Designing a minibinder against a NUDIX hydrolase

The target was a NUDIX hydrolase from the Terrabacteria group, or possibly one domain of it. Its sequence: MRVANKAIIVRDEHLLVTVNSGDFPTFYLCPGGGQDHGEDAYAGLRRECREEIGCEVLVGELAFVRDYIAADHEFADQDAWAHQREAYFFCDLAPGAEPRMTDAGDLWQTGIAWLPVDGLHDQPLWPRALARWLATAEADRPRYLGNVN

The site spanned several strands and their neighboring loops, with a mix of aromatic and charged side chains. The binder was a 70-residue helical protein that began as: QQTKEEAMEQYAKDLDEMSYDQAEPAMPLYAEELKKLGVSDSEIKDFFAAAARRRRRRRRRRRRRRRRRR

Co-folded model of the target and the binder:
Amino acid sequence: MRVANKAIIVRDEHLLVTVNSGDFPTFYLCPGGGQDHGEDAYAGLRRECREEIGCEVLVGELAFVRDYIAADHEFADQDAWAHQREAYFFCDLAPGAEPRMTDAGDLWQTGIAWLPVDGLHDQPLWPRALARWLATAEADRPRYLGNVN
Amino acid sequence: QQTKEEAMEQYAKDLDEMSYDQAEPAMPLYAEELKKLGVSDSEIKDFFAAAARRRRRRRRRRRRRRRRRR
């Protein structure tokens, strides 16, 4: 099992996402990624945001945790590749910060976008549960979502 | 339009280089495309199992390289 951390950055009712393109239909992810040995979640998330959006982020409250377990379960208990636990944190950009592509992002990250929060259900945003969670009234939002995508 | 063999070869190369976060949505998208090309569910499972095994071997080598980046 691997651990990853993700940033929920909302500005002017728009969600900041990475654009991912390749030999597959384009999809969107929150900035973030795997936590390295010797990092806490805050340090790992700040490092990933520097790499993917070129910005320092102010890490706020934990929003939710989910598990991702790949459709191929035969390696879920032996190979962390197929199972990742992900913590989503609300984050802010410093005033005047402008997210940008860097040379340190993954090969399939081809851009950065701001998506209107109201329209997320119709976007190829992963996990799909994120759009539903953001649309849920704050008092009713669960903190752990289980195995969702 | 690719043959199933060409698609599987390309997708395997992509999966070997992807981050885990990118692979999470890419795997179901690749599975959908392979089904359209006639690949069986069991062959798709074997395909992803092989990709996971290759990444385990590379992860051991990358752990040594990551320590140098500090």

All structures here were modeled, so every binding effect is a prediction and not a measurement. Each design was built on the baseline, meaning the best design up to that point, and compared with it.

1. Swapping methionine 27 to isoleucine, in the binder's second helix, improved predicted binding. Both side chains rested against the target's Trp81, but the pose shifted: binder Ala31 and Ile44 reached target Phe75, and binder Tyr11 met target Asp23. The shorter, branched side chain may have let the helices settle more closely against the site. This design became the baseline.

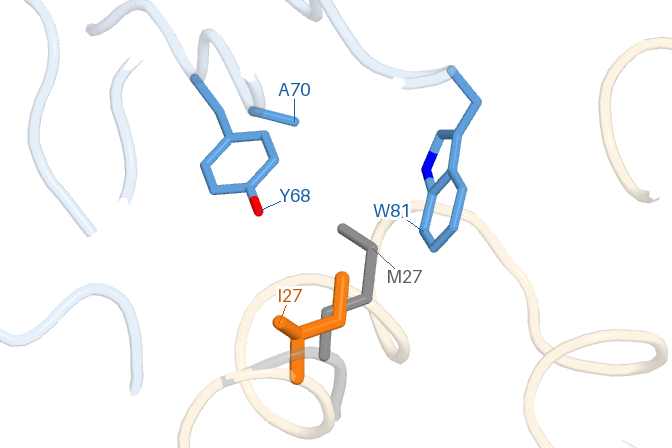
Methionine 27 to isoleucine near target Tyr68, Ala70 and Trp81, with the old side chain gray, the new one orange and target residues blue. Each close-up shows one of several predicted models, with close polar atoms joined by dashes; the discussion ignores those that don't recur across predictions.

2. After tyrosine 11 in the first helix was changed to arginine, the binder was predicted to bind much more weakly. Tyr11 had lain against the target's Asp23. Arginine might seem a natural partner for that acid, but the model found no reliable placement for the binder, suggesting that the ring mattered more than a possible charge pair.

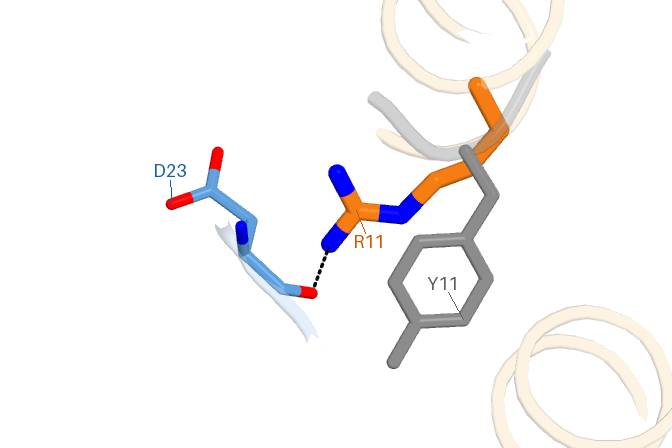
Tyrosine 11 to arginine, with target Asp23.

3. The arginine 55 to phenylalanine variant performed far worse than the baseline in the prediction. Arg55, in the third helix, had leaned on the target's Trp81. With phenylalanine there, the binding mode became uncertain. Arginine can lie flat on a tryptophan ring while keeping its tip in water, an arrangement phenylalanine may have been unable to replace.

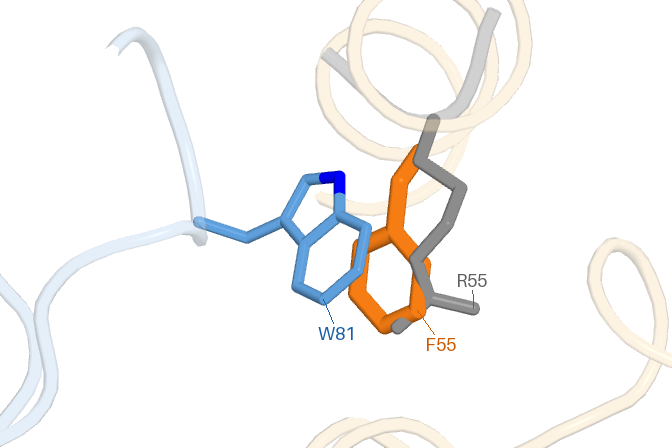
Arginine 55 to phenylalanine, with target Trp81.

4. Swapping glutamate 17 to phenylalanine together with alanine 49 to leucine severely impaired predicted binding. Glu17, in the first helix, had sat against the target's Trp108, while Ala49, in the third, only grazed target Asp77. Both swaps added hydrophobic bulk, and no dependable pose emerged. Either one, or both, could have been responsible.

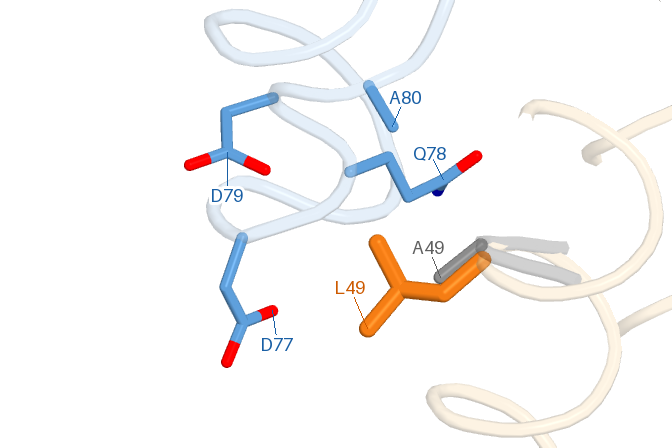
Alanine 49 to leucine, with target Asp77, Gln78, Asp79 and Ala80.

5. With tyrosine 30 changed to histidine, the binder was expected to bind far more weakly. From the second helix, Tyr30 had contacted the target's Asp23 and Phe24. The variant could not be placed with confidence. Histidine's smaller, more polar ring was probably a poor partner for that phenylalanine.

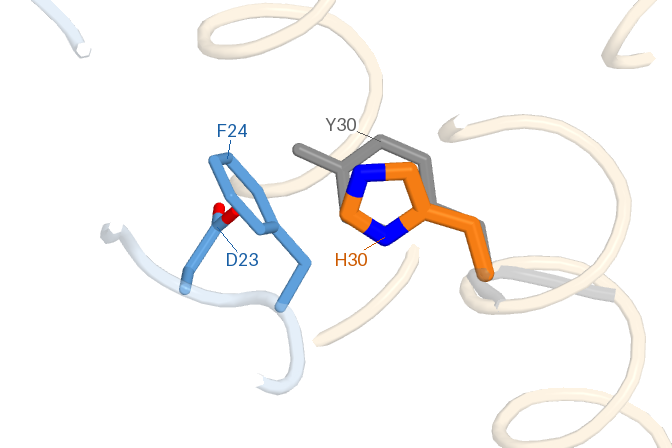
Tyrosine 30 to histidine, overlaid on the earlier design's pose, with target Asp23 and Phe24.

6. The phenylalanine 48 to histidine variant fared much worse than the baseline in the model. Phe48, in the third helix, had packed against the target's Phe75, and histidine left the complex without a convincing pose. A plausible reason is that histidine's nitrogens need hydrogen-bond partners, which a nonpolar surface does little to supply.

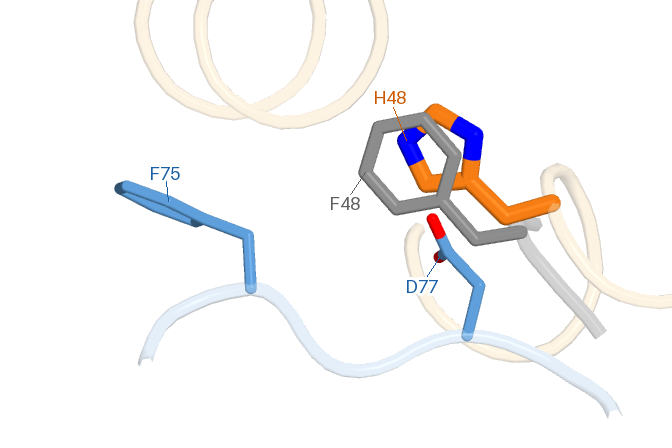
Phenylalanine 48 to histidine, with target Phe75 and Asp77.

7. Swapping proline 25 to histidine, in the second helix, weakened predicted binding. Pro25 had nestled against the target's Phe27 and Trp126. Histidine kept those contacts and added target Leu29, and binder Ala26 and Leu29 reached target Phe24. However, binder Glu24 lost its backbone hydrogen bond to target Asn149, and binder Pro28 came off Trp126. The larger ring seems to have displaced its neighbors.

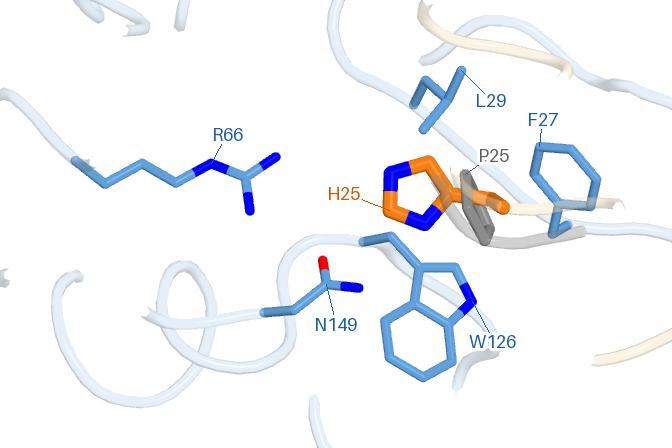
Proline 25 to histidine, with target Phe27, Leu29, Arg66, Trp126 and Asn149.

8. Once tyrosine 20 became tryptophan, predicted binding was far weaker. Tyr20, at the start of the second helix, had rested against the target's Arg2 and Trp81. Tryptophan gave no trustworthy pose, perhaps because its fused rings were too large for the space.

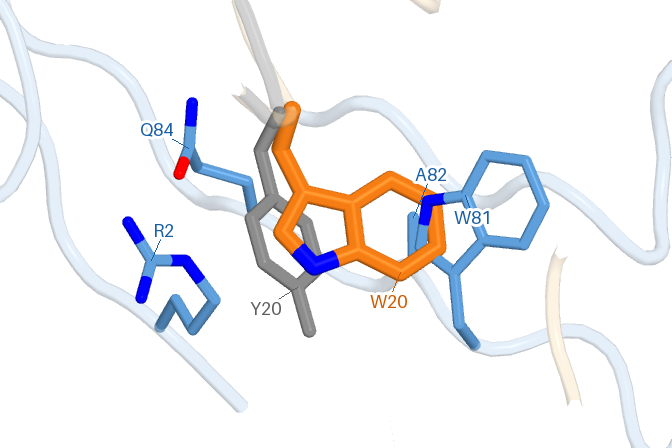
Tyrosine 20 to tryptophan, overlaid on the earlier design's pose, with target Arg2, Trp81, Ala82 and Gln84.

9. The tyrosine 30 to phenylalanine variant was predicted to perform far better than the baseline. Without the hydroxyl, the ring stayed on the target's Phe24 and no longer touched Asp23. Binder Tyr11 moved from Asp23 to Phe24, binder Asp14 also reached Phe24, and binder Met18 met target Phe27, although binder Leu29 left target Pro25. Taken with the histidine result, this suggested that position 30 suited a fully nonpolar ring. The design became the baseline.

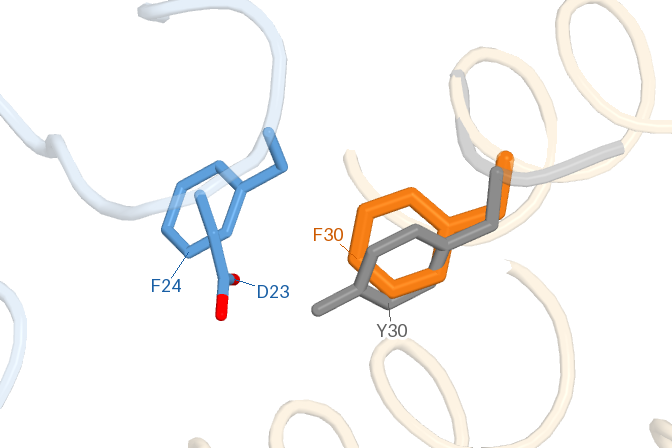
Tyrosine 30 to phenylalanine, with target Asp23 and Phe24.

10. Swapping glutamate 17 to lysine reduced predicted binding. Either side chain lay against the target's Leu107 and Trp108, so the local contacts did not explain the drop. Elsewhere, binder Tyr11, Met18 and Ile27 lost contact with target Phe24, Phe27 and Ala76, respectively. Reversing the charge may have subtly changed how the binder sat.

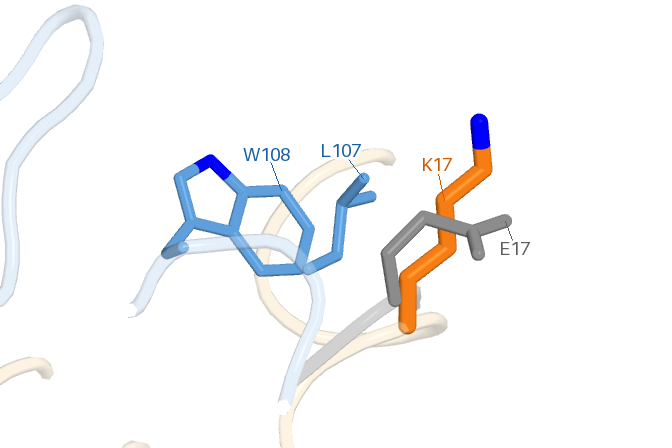
Glutamate 17 to lysine, with target Leu107 and Trp108.

11. Following the swaps of glutamate 24 to glutamine and arginine 64 to phenylalanine, the binder was predicted to bind more strongly. Glu24, in the second helix, had formed a salt bridge with the target's Arg66 and a hydrogen bond with Gln84, but sat close to the like-charged Glu86. Gln24 hydrogen-bonded to both Arg66 and Glu86, keeping the Tyr68 contact and the backbone bond to Asn149. Position 64, in the third helix, had no consistent target contact either way. Relief of repulsion was a plausible explanation, but neither swap was tested alone. Both entered the baseline.

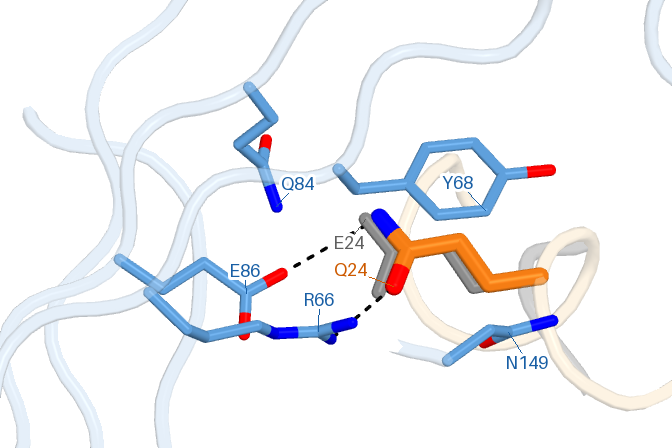
Glutamate 24 to glutamine, with target Arg66, Tyr68, Gln84, Glu86 and Asn149.

12. The variant combining aspartate 14 to lysine with alanine 52 to asparagine performed about on par with the baseline in the model. In the first helix, Lys14 kept aspartate's contacts with the target's Phe24 and Trp108 but lost the backbone hydrogen bond to Trp108, which bonded to binder Glu17 instead. In the third helix, Ala52 had rested on target Asp79, whereas Asn52 only brushed that stretch. The effects could have been small or offsetting, and neither swap was kept.

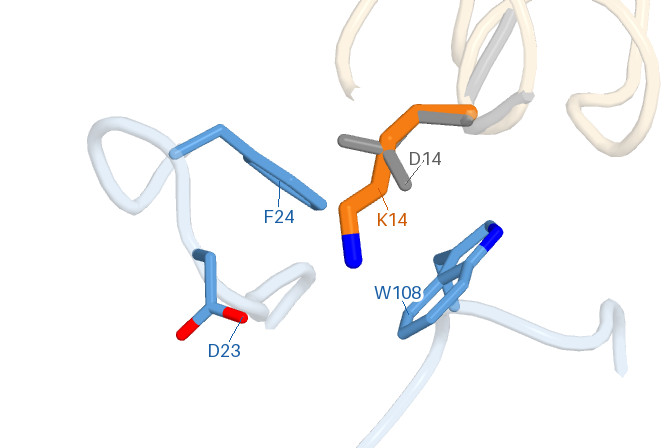
Aspartate 14 to lysine, with target Asp23, Phe24 and Trp108.

13. Swapping proline 28 to asparagine, in the second helix, sharply reduced predicted binding. Asparagine kept proline's contact with the target's Trp126 and added a hydrogen bond to Asn149. But the pose shifted, binder Gln24 lost its own backbone bond to Asn149, and binder Tyr20 and Ile27 left target Ala82 and Phe75, respectively. The new bond apparently came at the expense of the wider fit.

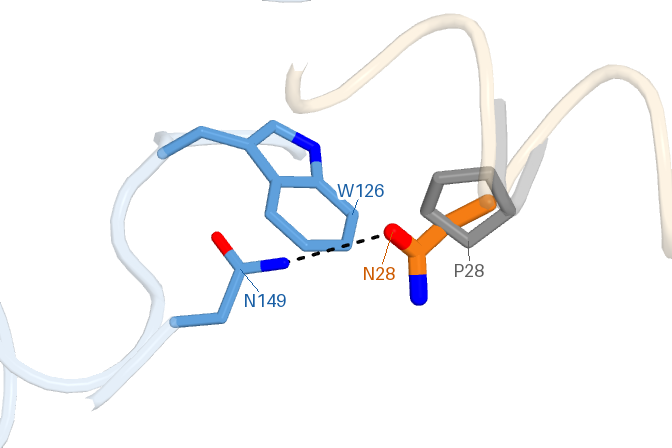
Proline 28 to asparagine, with target Trp126 and Asn149.

14. After aspartate 14 was changed to glutamate, the binder was expected to bind about as strongly as before. The longer side chain kept the contacts with the target's Phe24 and Trp108, and reached Asp23, hydrogen-bonding to its backbone. That also brought like charges together, which may have canceled the benefit. The baseline stayed as it was.

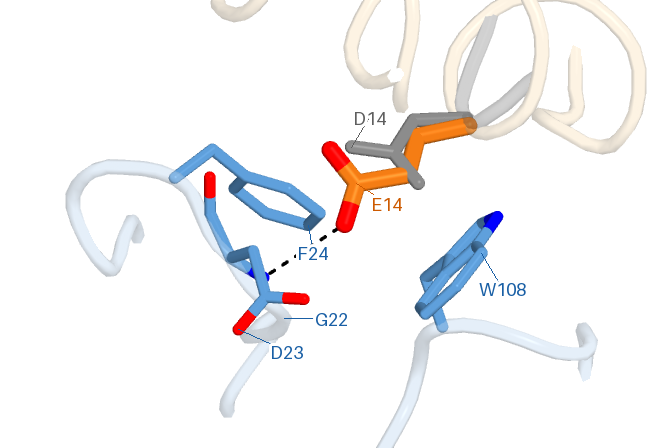
Aspartate 14 to glutamate, with target Gly22, Asp23, Phe24 and Trp108.

15. The proline 25 to valine variant was computed to perform far worse than the baseline. Valine still touched the target's Phe27 and Trp126, while binder Gln22 stopped packing against target Asp106 and binder Ile27 left target Ala76. Contacts gained elsewhere did not compensate, and the contact changes hardly explained so large a drop. Since histidine had also done worse, proline's compact ring or its backbone constraint probably mattered.

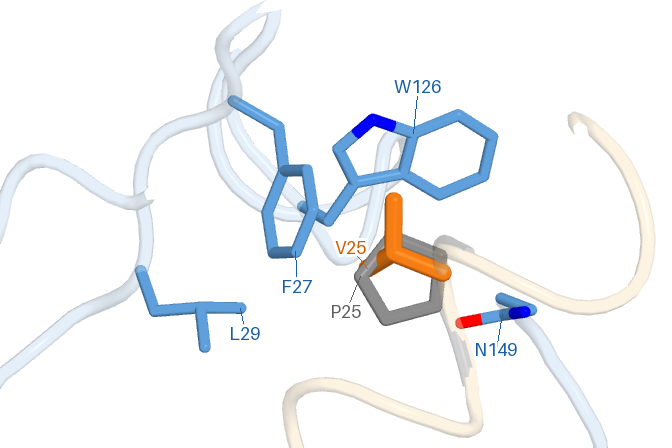
Proline 25 to valine, with target Phe27, Leu29, Trp126 and Asn149.

16. Swapping aspartate 14 to tyrosine strengthened predicted binding. The ring kept the packing against the target's Phe24 and Trp108 and extended it to Gly22 and Asp23. Tyr14 gave up the backbone bond to Trp108 but hydrogen-bonded to both the backbone and side chain of Asp23, while binder Glu17 bonded to Trp108. Tyrosine seemed to offer glutamate's reach without its repulsion, plus a broader surface than any of the charged residues tried here. This became the baseline.

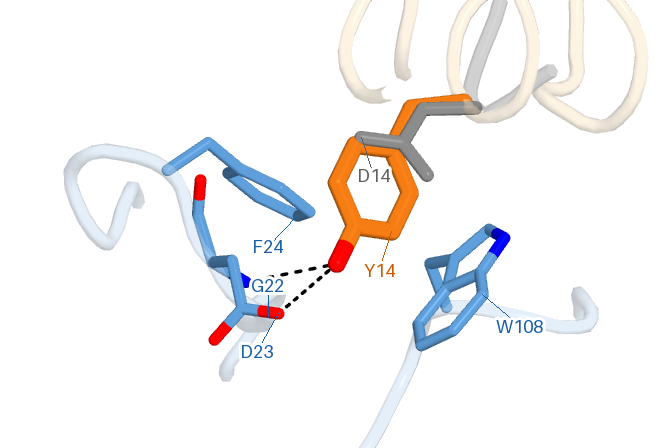
Aspartate 14 to tyrosine, with target Gly22, Asp23, Phe24 and Trp108.

17. With phenylalanine 48 cut back to alanine, the binder was predicted to bind more weakly. Ala48 still touched the target's Phe75, but binder Lys45 lost that contact, and binder Ile27 left target Ala76. New contacts with target Trp81 did not make up for it. Alanine did less damage than histidine had, though on an earlier baseline, hinting that added polarity cost more here than lost size.

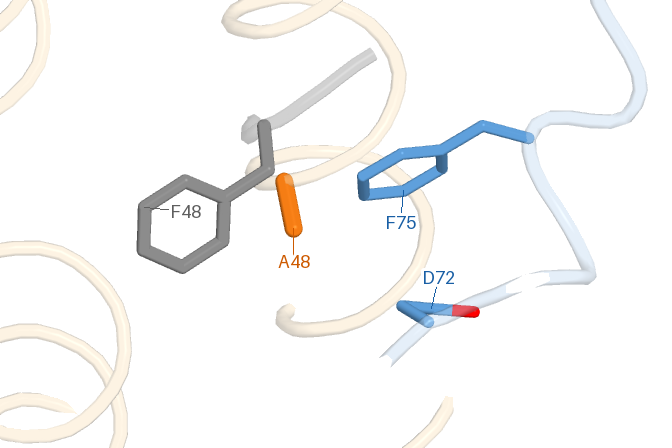
Phenylalanine 48 to alanine, with target Asp72 and Phe75.

18. The isoleucine 27 to valine variant performed roughly level with the baseline in the prediction. Both side chains sat against the target's Phe75 and Ala76, so isoleucine's extra carbon appeared dispensable. Binder Phe48 gained a contact with target Gln78, while binder Arg59 came near the like-charged target Arg2. Isoleucine was retained.

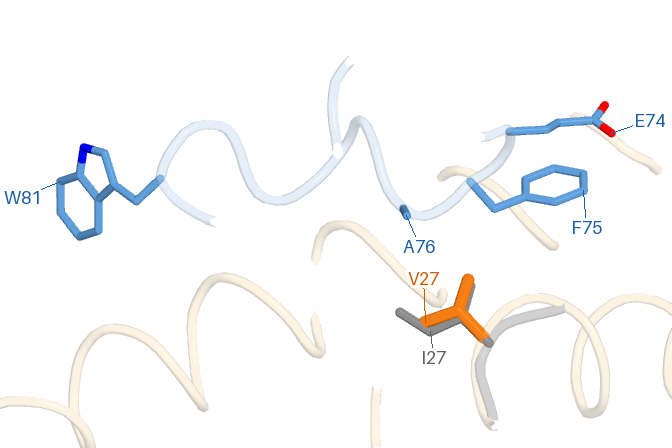
Isoleucine 27 to valine, with target Glu74, Phe75, Ala76 and Trp81.

19. Swapping glutamine 22 to threonine along with proline 25 to serine greatly impaired predicted binding. In the second helix, Gln22 had hydrogen-bonded to the target's Asn20 and lain against Phe27 and Asp106, while Pro25 had fitted against target Phe27, Leu29 and Trp126. The variant had no reliable pose. Losing proline may have been enough, given its earlier replacements, but threonine's shorter reach could also have contributed.

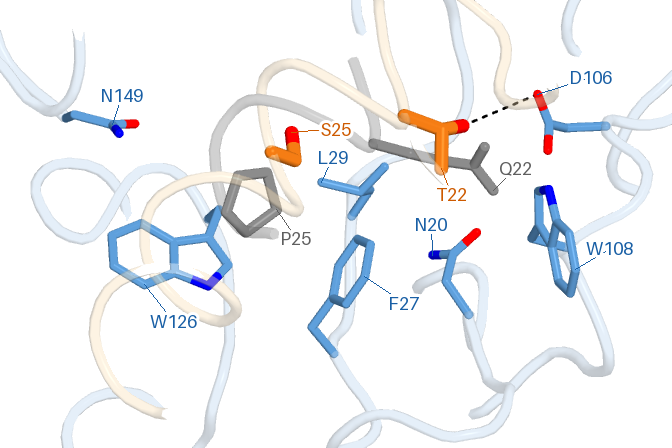
Glutamine 22 to threonine and proline 25 to serine, with target Asn20, Phe27, Leu29, Asp106, Trp108, Trp126 and Asn149.

The best design overall was design 16, which carried aspartate 14 to tyrosine, glutamate 24 to glutamine, methionine 27 to isoleucine, tyrosine 30 to phenylalanine and arginine 64 to phenylalanine. It was predicted to bind far better than the starting design, with a confidently modeled interface. Its sequence: QQTKEEAMEQYAKYLDEMSYDQAQPAIPLFAEELKKLGVSDSEIKDFFAAAARRRRRRRRRRRFRRRRRR

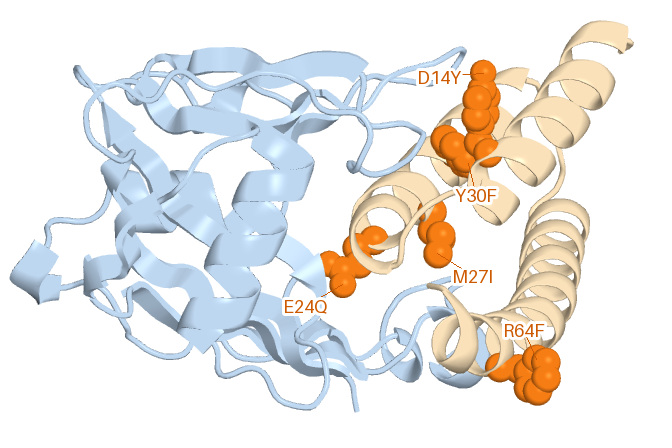
The whole final complex, with the target pale blue, the binder pale orange and side chains that differ from the start shown as orange spheres.

Overall, the predictions favored well-fitted rings against this target's aromatic residues. Around target Phe24, they preferred nonpolar phenylalanine at binder position 30, tyrosine at 11, and a tyrosine at 14 that could also hydrogen-bond to target Asp23. Against target Phe75, they favored phenylalanine at 48 and a branched isoleucine or valine at 27. Against target Trp126, they preferred the prolines at 25 and 28 to every replacement tried.

In the polar part of the site, the best model used binder Ser19, Asp21 and Gln22 to engage target Asp106, Lys6 and Asn20, respectively, though none was varied alone. Neutral glutamine at 24 suited the opposite charges of target Arg66 and Glu86, with the caveat that it arrived alongside Phe64. Glutamate was preferred at 17, beside target Trp108.

The predictions argued against histidine at binder positions 30 and 48, arginine at 11, lysine at 17, tryptophan at 20 and phenylalanine at 55. They also gave little reason to chase an extra contact or hydrogen bond when it loosened the surrounding packing.